Reading substitutions in a minibinder against thiamine-phosphate synthase

The target is a bacterial thiamine-phosphate synthase.

Target sequence: MKLPRVYPILDTESLDRRGILLETAAASFLDGGAAILQIRHKSHWSRTFFESARTVARLCREAGTPLIVNDRADFAMLLEAGLHIGQADLSPRDARRLIGPDAALGFSSHNVNQLCAAGGEPVDYVALGPIFITASKQNPDPVTGIGELRRCRPLIEKPLVAIGGITQENALQVLEAGADSLAVIAGLLPENATAHSLRERMEQWQRLVKAA

Starting binder sequence: SKKEKKLHETAQLLFRYALKNGFEPAEQLIGKVIKMFVKDKEERKELVEKYMEEFKKALIENGFGDFTEDDL

In silico complex, binder last:
């Protein structure tokens, strides 16, 4: 699987704090050229939320853009989306059994040992992070830093996603260190966000990573 | 057959996952699993019914005896 250089994460906690509707963010990022999207929803998947996620799935299908669901294999299956899982979720082998051979499957790692172990799993890509300090977590995993990313890159042949504290100011450094894709949450969310400013922010990121 | 064993194992994994996470649309999910292994639409419908019956029995045996389709 070849990953886009920018990987927008639609984190519902972050969107809700800013008053941004999930569907608006998805449509705006797609209009801005997003070539992959993830829905990250850590609270209960209500009927209303699922209908919003179904709308996002339809928008992604119409754009020819892969949609990834975080954690929940059941909702990934219902939405006909890919899945991204962490160390405490289903094992990659079990997740692959549920979503099938063709669905995209991503897997989080937080250190070199987890990253190396992920190389033998039936996943399409591996994430490493947090790369930088982030204020979004109360109990974050230890920061890996650019040096650890650079050290880890040759240890895995799979596409590598960098996540955690990535901004427009540090994005090119992370790509230079060997990340194939940059997962971004807050860096895509302008103050007083509108459909227009969300689309423009996504276009800015696309121009930034294309120049690299 | 090997294919039948893989289907059965995957269905059981789905039901264990459902018991852990409390999902509602078990029929749709098992249908997607069955579609991975079975092309014939009528055969898929029969297998969906079979596995849904097995799931409901497993819920009753694990202390969910008041379970009905309306609870889904």
């Amino acid at each position: 699987m070849k990953l886009p250089r920018v990987y927008p994460i639609l984190d519902t906690e972050s969107l809700d704090r800013r008053g941004i509707l999930l569907e608006t963010a998805a449509a705006s990022f797609l209009d801005g050229g997003a070539a992959i999207l993830q829905i990250r929803h850590k609270s209960h998947w209500s009927r209303t939320f699922f209908e919003s996620a179904r709308t996002v799935a339809r928008l992604c299908r119409e754009a020819g853009t892969p949609l990834i669901v975080n954690d929940r294999a059941d909702f990934a299956m219902l939405l006909e989306a890919g899945l991204h899982i962490g160390q405490a979720d289903l094992s990659p082998r079990d997740a692959r059994r549920l979503i099938g051979p063709d669905a995209a499957l991503g897997f989080s790692s937080h250190n070199v040992n987890q990253l190396c172990a992920a190389g033998g799993e039936p996943v399409d890509y591996v994430a490493l992070g947090p790369i930088f300090i982030t204020a979004s977590k109360q109990n974050p995993d230890p920061v890996t830093g650019i040096g650890e990313l650079r050290r880890c890159r040759p240890l895995i042949e799979k596409p590598l996603v960098a996540i955690g504290g990535i901004t427009q100011e540090n994005a090119l450094q992370v790509l230079e260190a060997g990340a194939d894709s940059l997962a971004v949450i807050a860096g895509l969310l302008p103050e007083n966000a509108t459909a227009h400013s969300l689309r423009e922010r996504m276009e800015q990121w696309q121009r930034l990573v294309k120049a690299a | 057959s090997k294919k039948e064993k893989k289907l059965h194992e995957t269905a059981q994994l789905l039901f264990r996952y459902a018991l852990k996470n409390g999902f509602e649309p078990a029929e749709q999910l098992i249908g997607k699993v069955i579609k991975m292994f079975v092309k014939d639409k009528e055969e898929r419908k029969e297998l969906v019914e079979k596995y849904m019956e097995e799931f409901k029995k497993a819920l009753i045996e694990n202390g969910f005896g008041d379970f009905t389709e309306d609870d889904l």

All structures and changes in binding described here are computational predictions, and none has been confirmed by measurement.

Trial 1. What is the expected binding outcome of Leu13Val in the starting binder?

Prediction: Probably greatly diminished binding. Leu13, in the binder's first helix, rests against the target's Asp94, Arg97 and Leu98. With valine, the binder cannot be placed reliably on the target. Valine is shorter and branches close to the backbone, so it may fall short of this surface while also suiting a helix less well. The starting design remains the current lead.

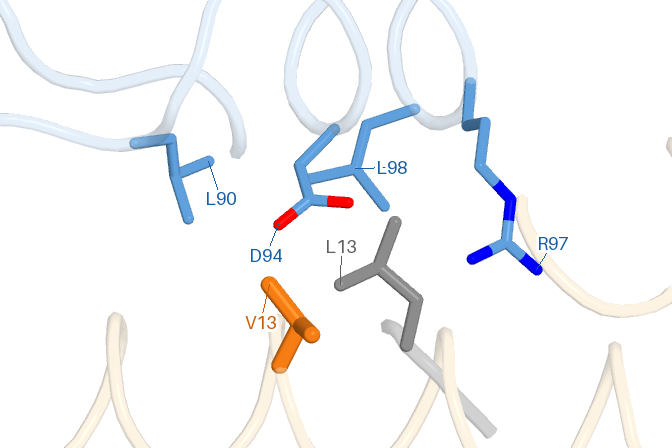
Leu13Val is shown with the old side chain in gray, the new one in orange, and target residues Leu90, Asp94, Arg97 and Leu98 in blue. Throughout, dashed lines are the polar contacts of just the one model drawn; the text goes by what most predictions agree on, which may be fewer bonds.

Trial 2. What is the verdict on Tyr17Glu?

Prediction: Strongly detrimental. Tyr17, also in the binder's first helix, hydrogen-bonds to the backbone of target Ala73 and lies against Ala73, Asp74, Leu90 and Leu98. The glutamate variant has no dependable bound structure. It probably suffers from losing the ring that covers the leucines and from bringing a negative charge near Asp74.

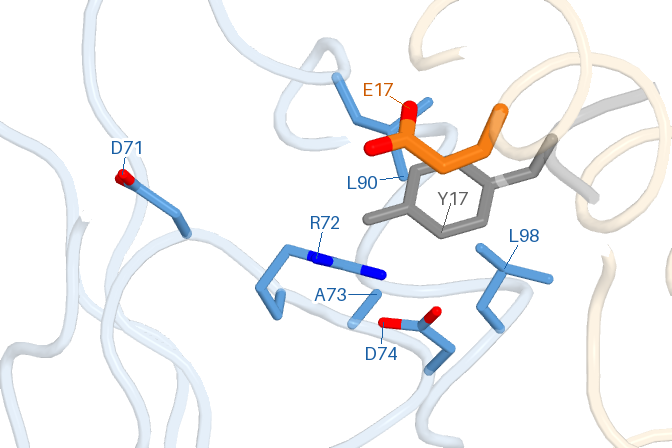
Tyr17Glu is shown among target residues including Ala73, Asp74, Leu90 and Leu98.

Trial 3. Is this binder improved by Tyr17Trp?

Prediction: It appears not; modelled binding worsens sharply. Tryptophan still meets the target's Ala73, Asp74 and Leu90, but loses both the contact with Leu98 and the hydrogen bond to the Ala73 backbone. An aromatic ring alone seems insufficient, and the site likely depends on tyrosine's shape and the placement of its hydroxyl.

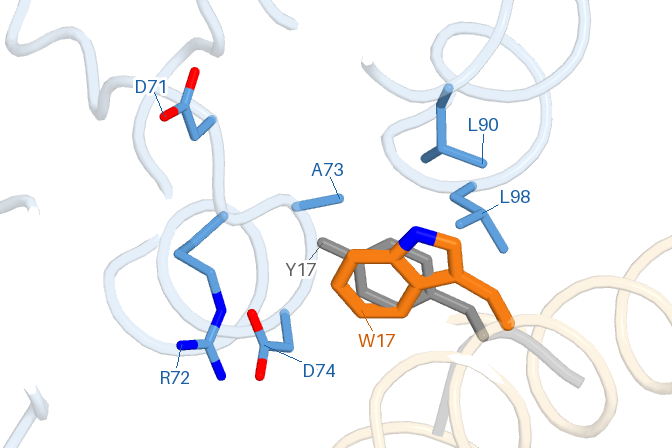
Tyr17Trp appears beside the target's Ala73, Asp74, Leu90 and Leu98.

Trial 4. Does Gln28Arg sacrifice binding strength?

Prediction: Yes, computed strength is sacrificed. Gln28, in the binder's second helix, leans on target Leu78, and arginine does the same, so the contacts do not explain the decline. A positive charge may be less welcome than a neutral side chain beside this hydrophobic residue.

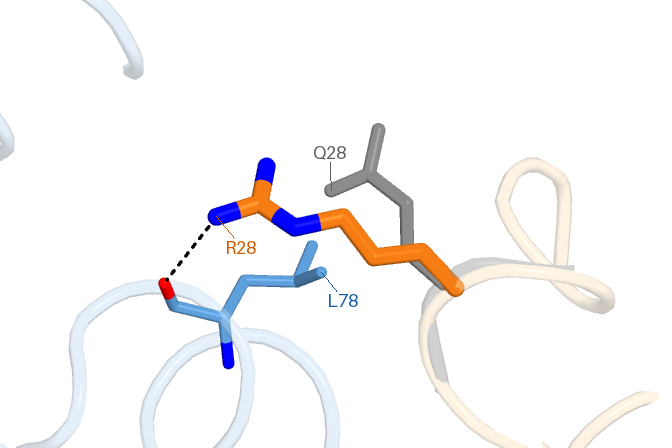
Gln28Arg is drawn with target Leu78.

Trial 5. What is the expected binding outcome of Gln28Lys?

Prediction: Probably much weaker binding. Where glutamine sits against target Leu78, lysine only grazes it, and the binder shifts on the target. Both positively charged replacements thus fare worse than glutamine, and the looser contact may be why lysine costs more than arginine.

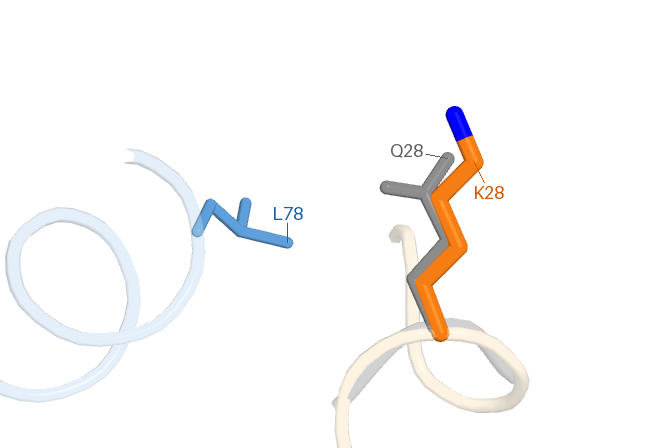
Gln28Lys is shown next to target Leu78.

Trial 6. What is the verdict on Leu13His?

Prediction: Highly detrimental. Leucine's contacts with the target's Asp94, Arg97 and Leu98 give way to an uncertain binding arrangement. Although Asp94 and Arg97 have charged tips, their carbon stems can join Leu98 in offering a nonpolar surface. Histidine's flat, polar ring probably matches that surface poorly.

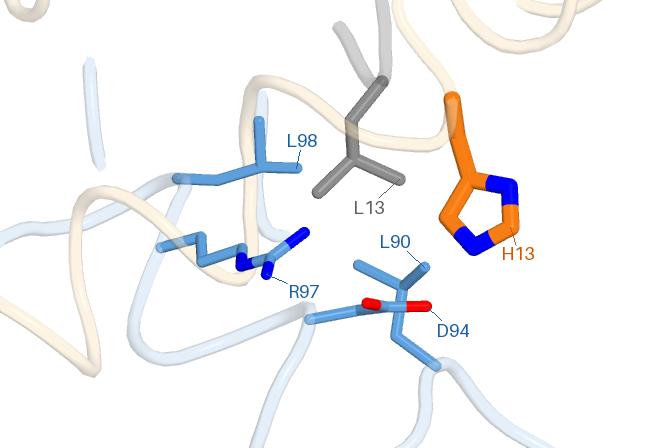
Leu13His is overlaid on the earlier design's pose, with target Leu90, Asp94, Arg97 and Leu98.

Trial 7. Is this binder improved by Leu13Tyr?

Prediction: It appears not; expected binding is far worse. No trustworthy complex emerges to show how tyrosine would meet the target's Asp94, Arg97 and Leu98. With a smaller side chain and two different rings all faring badly, the position seems to call for leucine's particular size and shape.

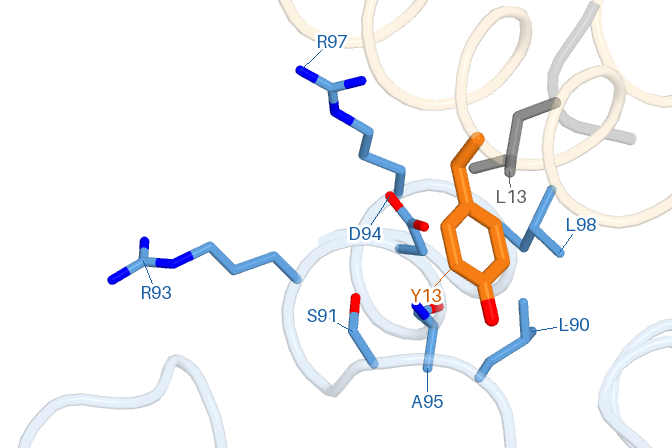
Leu13Tyr is laid onto the earlier design's pose, among target residues including Arg93, Asp94, Arg97 and Leu98.

Trial 8. Does Tyr17Phe sacrifice binding strength?

Prediction: Yes, a great deal of predicted strength is lost. Phenylalanine keeps the ring but lacks the hydroxyl that can bond to the backbone of target Ala73, and the binder's placement becomes unreliable. Since only that group is removed, this is the clearest sign that the polar tip of binder Tyr17 helps anchor the interface.

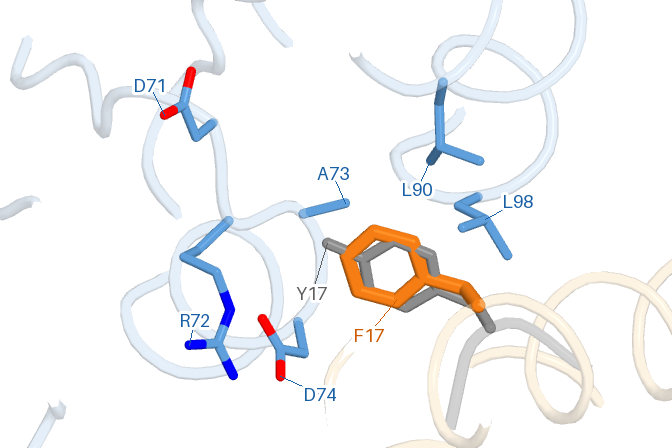
Tyr17Phe is pictured with the target's Ala73, Asp74, Leu90 and Leu98.

Trial 9. What is the expected binding outcome of Leu29Pro?

Prediction: Probably severely diminished binding. Leu29 extends from the binder's second helix onto target Asp74, Met77 and Leu78. The proline variant finds no convincing position on the target. Proline has less reach and cannot donate a backbone hydrogen bond, so it may both uncover this patch and distort the helix.

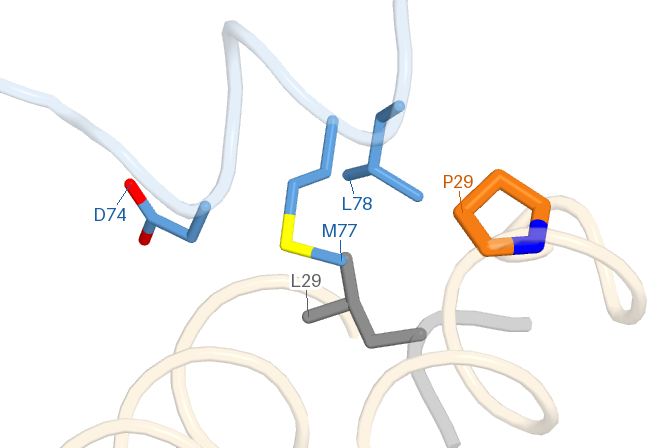
Leu29Pro is shown facing target Asp74, Met77 and Leu78.

Trial 10. What is the verdict on Asn21Glu?

Prediction: Very detrimental. Asn21, near the end of the binder's first helix, only brushes target Arg72. Glutamate could in principle pair with that arginine, yet the variant yields no reliable complex. So light an original contact does not explain the loss, though a nearby opposite charge is evidently no guarantee of a gain.

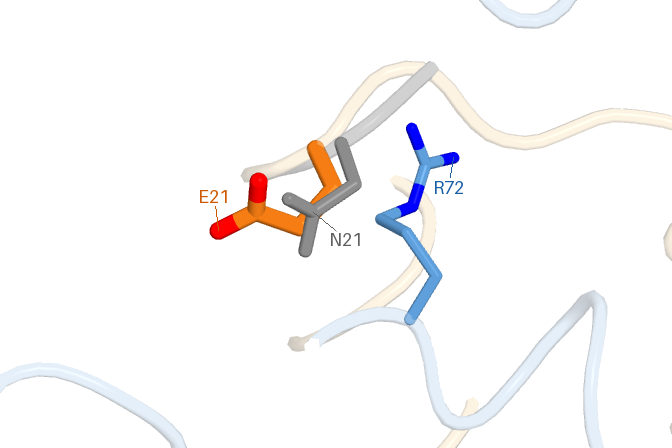
Asn21Glu appears with target Arg72.

Trial 11. Is this binder improved by Gln28Met?

Prediction: It appears not; modelled binding hardly changes. Methionine lies against target Leu78 as glutamine does. Set beside the arginine and lysine results, this suggests that the position accepts an uncharged side chain of similar length, whether polar or not. The current lead keeps Gln28.

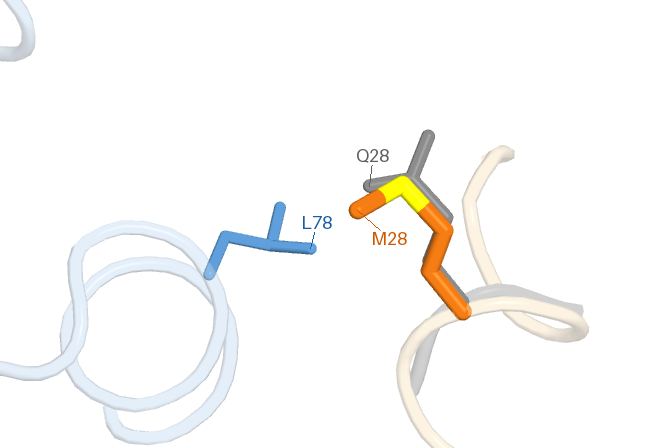
Gln28Met is drawn beside target Leu78.

Trial 12. Does Val33Met sacrifice binding strength?

Prediction: Yes, expected strength falls steeply. Val33, in the binder's second helix, makes only glancing contact with target Met77, and with methionine the bound arrangement is in doubt. The contacts give no clear reason. The longer side chain might crowd the interface or the binder's own interior.

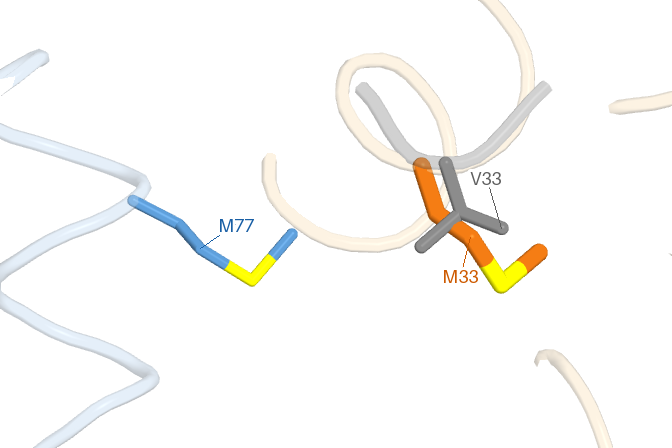
Val33Met is shown with target Met77.

Trial 13. What is the expected binding outcome of Ala18Leu?

Prediction: Probably greatly improved binding. Neither alanine nor leucine at this position in the binder's first helix keeps steady contact with the target. Its neighbour Tyr17, however, gains a hydrogen bond to target Asp74. The benefit seems indirect: leucine may fill space within the binder and steady the helix that presents Tyr17. This variant becomes the current lead, and Leu18 is carried forward.

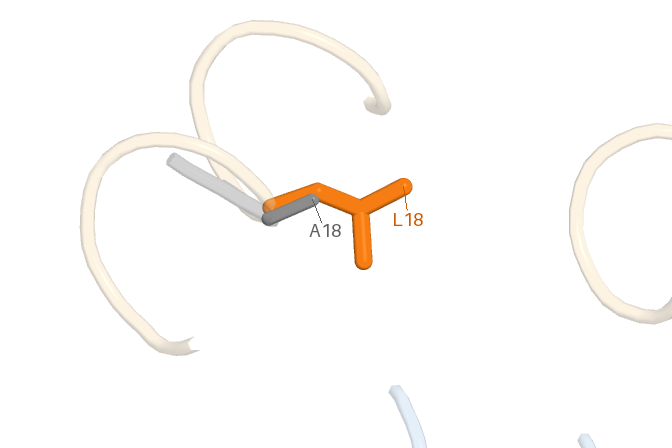
Ala18Leu is shown with no target residue near enough to be drawn.

Trial 14. What is the verdict on Leu29Phe?

Prediction: Strongly detrimental relative to the current lead. Leucine fits against the target's Asp74, Met77 and Leu78, whereas the phenylalanine variant has no well-defined placement. Both side chains are hydrophobic, so the likely difficulty is shape, with a broad, rigid ring unable to settle where leucine does.

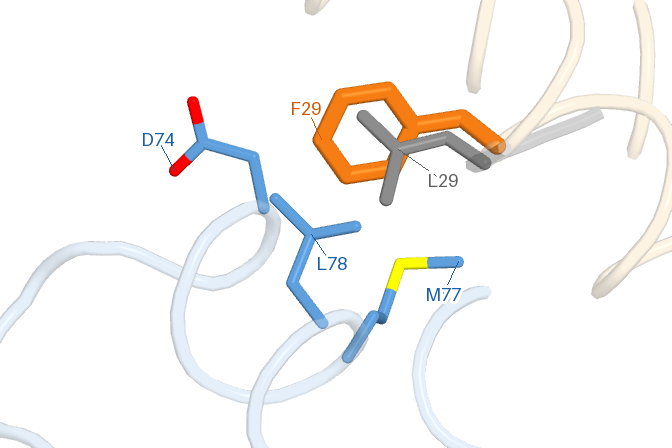
Leu29Phe appears alongside target Asp74, Met77 and Leu78.

Trial 15. Is this binder improved by Leu29Lys?

Prediction: It appears not; computed binding worsens greatly. Lysine could conceivably form a salt bridge with target Asp74, but no credible bound structure supports this. Replacing leucine probably puts a charge against the target's Met77 and Leu78, where shedding its surrounding water would be costly.

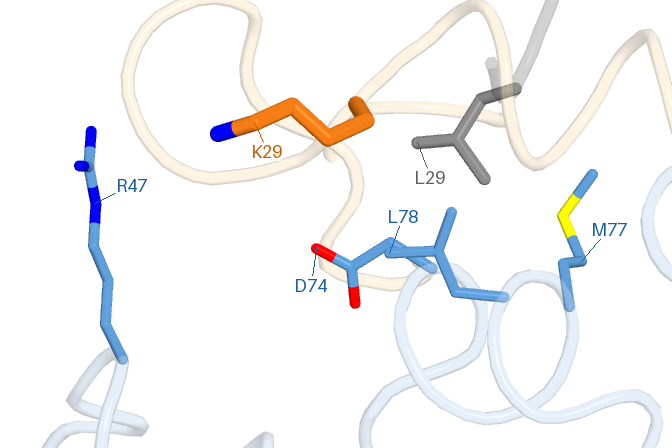
Leu29Lys is superimposed on the earlier design's pose, with target Arg47, Asp74, Met77 and Leu78.

Trial 16. Does Pro25Tyr sacrifice binding strength?

Prediction: No, predicted strength improves. Pro25, in the loop between the binder's first and second helices, touches only Leu78 on the target. Tyrosine keeps that contact and also reaches target Phe50 and Phe75, while binder Glu24 comes to rest against target Arg47. The gain plausibly comes from covering an aromatic patch beyond proline's reach. The current lead now carries both Leu18 and Tyr25.

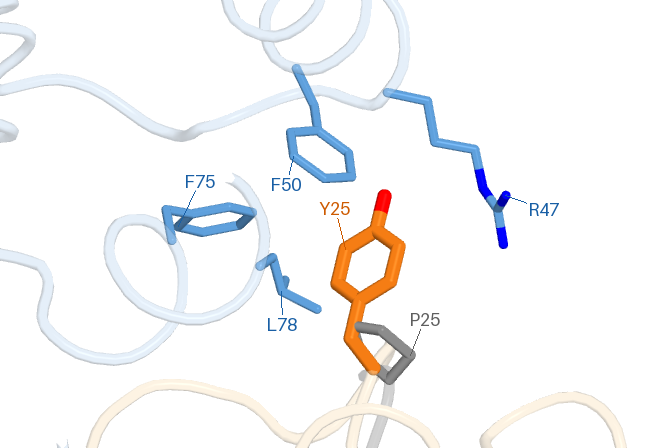
Pro25Tyr is shown with target Arg47, Phe50, Phe75 and Leu78.

Trial 17. What is the expected binding outcome of Leu29Tyr?

Prediction: Probably much diminished binding. Tyrosine retains leucine's contacts with target Asp74 and Leu78 but loses Met77. Elsewhere, binder Asn21 loses a backbone hydrogen bond with target Arg72, and binder Glu24 and Tyr25 no longer sit against target Arg47 and Phe50, respectively. The bulky ring may act as a wedge that disturbs the nearby loop, in keeping with the poor result for phenylalanine.

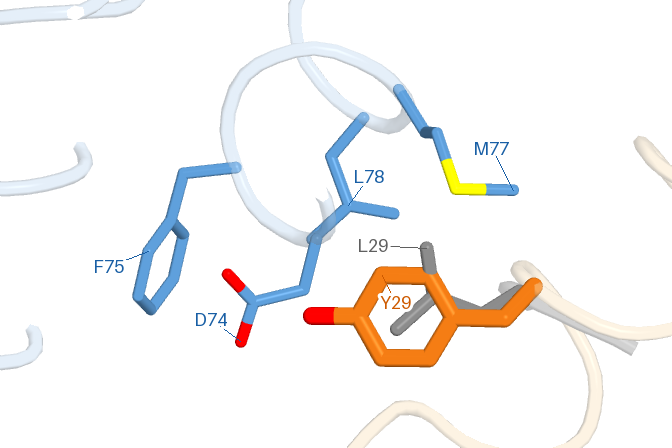
Leu29Tyr is drawn among target Asp74, Phe75, Met77 and Leu78.

Trial 18. What is the verdict on Lys32Tyr?

Prediction: Roughly neutral. Lys32, in the binder's second helix, lies along target Met77 and Leu78 and forms a salt bridge with Glu80. Tyrosine keeps Met77 but trades the others for contact with target Ile99 and a hydrogen bond to its backbone. The backbone hydrogen bond between binder Asn21 and target Arg72 also disappears. Gains and losses seem to cancel, and the current lead keeps Lys32.

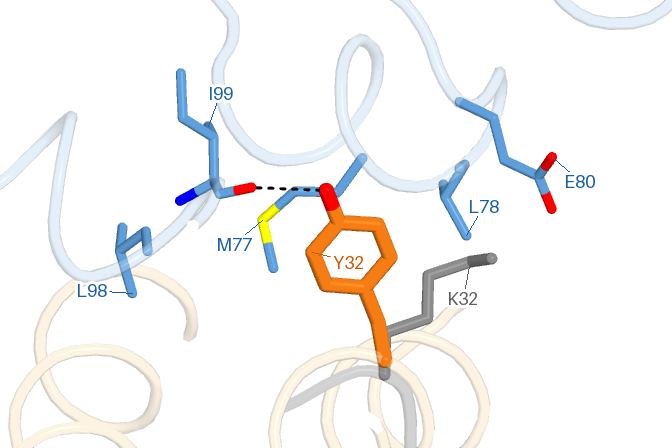
Lys32Tyr is shown with target Met77, Leu78, Glu80, Leu98 and Ile99.

The best design in the series combines Ala18Leu and Pro25Tyr. It ranks far above the starting design, and its interface is predicted with confidence.

Final binder sequence: SKKEKKLHETAQLLFRYLLKNGFEYAEQLIGKVIKMFVKDKEERKELVEKYMEEFKKALIENGFGDFTEDDL

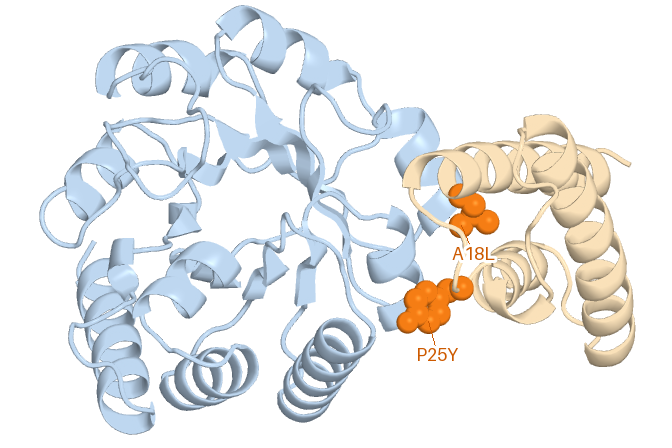
The whole final complex is shown with the target in pale blue, the binder in pale orange, and the side chains that differ from the start as orange spheres.

Against this target, the predictions favor an interface built on binder Leu13, Tyr17 and Leu29, where every replacement tried is very costly. Position 13 prefers leucine against target Asp94, Arg97 and Leu98, and position 29 prefers it against Asp74, Met77 and Leu78. Position 17 calls for tyrosine, which covers target Leu90 and Leu98 while hydrogen-bonding to Asp74 and the Ala73 backbone.

Around these, the predictions favor leucine over alanine at binder position 18, probably as internal support, and tyrosine over proline at 25, where the ring reaches target Phe50 and Phe75. Binder Asn21 and Glu24 add polar links, a backbone hydrogen bond with target Arg72 and a salt bridge with target Arg47, respectively. There is some freedom at binder position 28, which accepts glutamine or methionine, and at 32, which accepts lysine or tyrosine.

The binder substitutions that the predictions disfavor are valine, histidine or tyrosine at 13, loss of the tyrosine at 17 even to another aromatic residue, glutamate at 21, positive charge at 28, proline, lysine or an aromatic ring at 29, and methionine at 33. Overall, they favor keeping the closely fitted central side chains, supporting them from within the binder, and extending the loop's contacts onto the target's aromatic patch.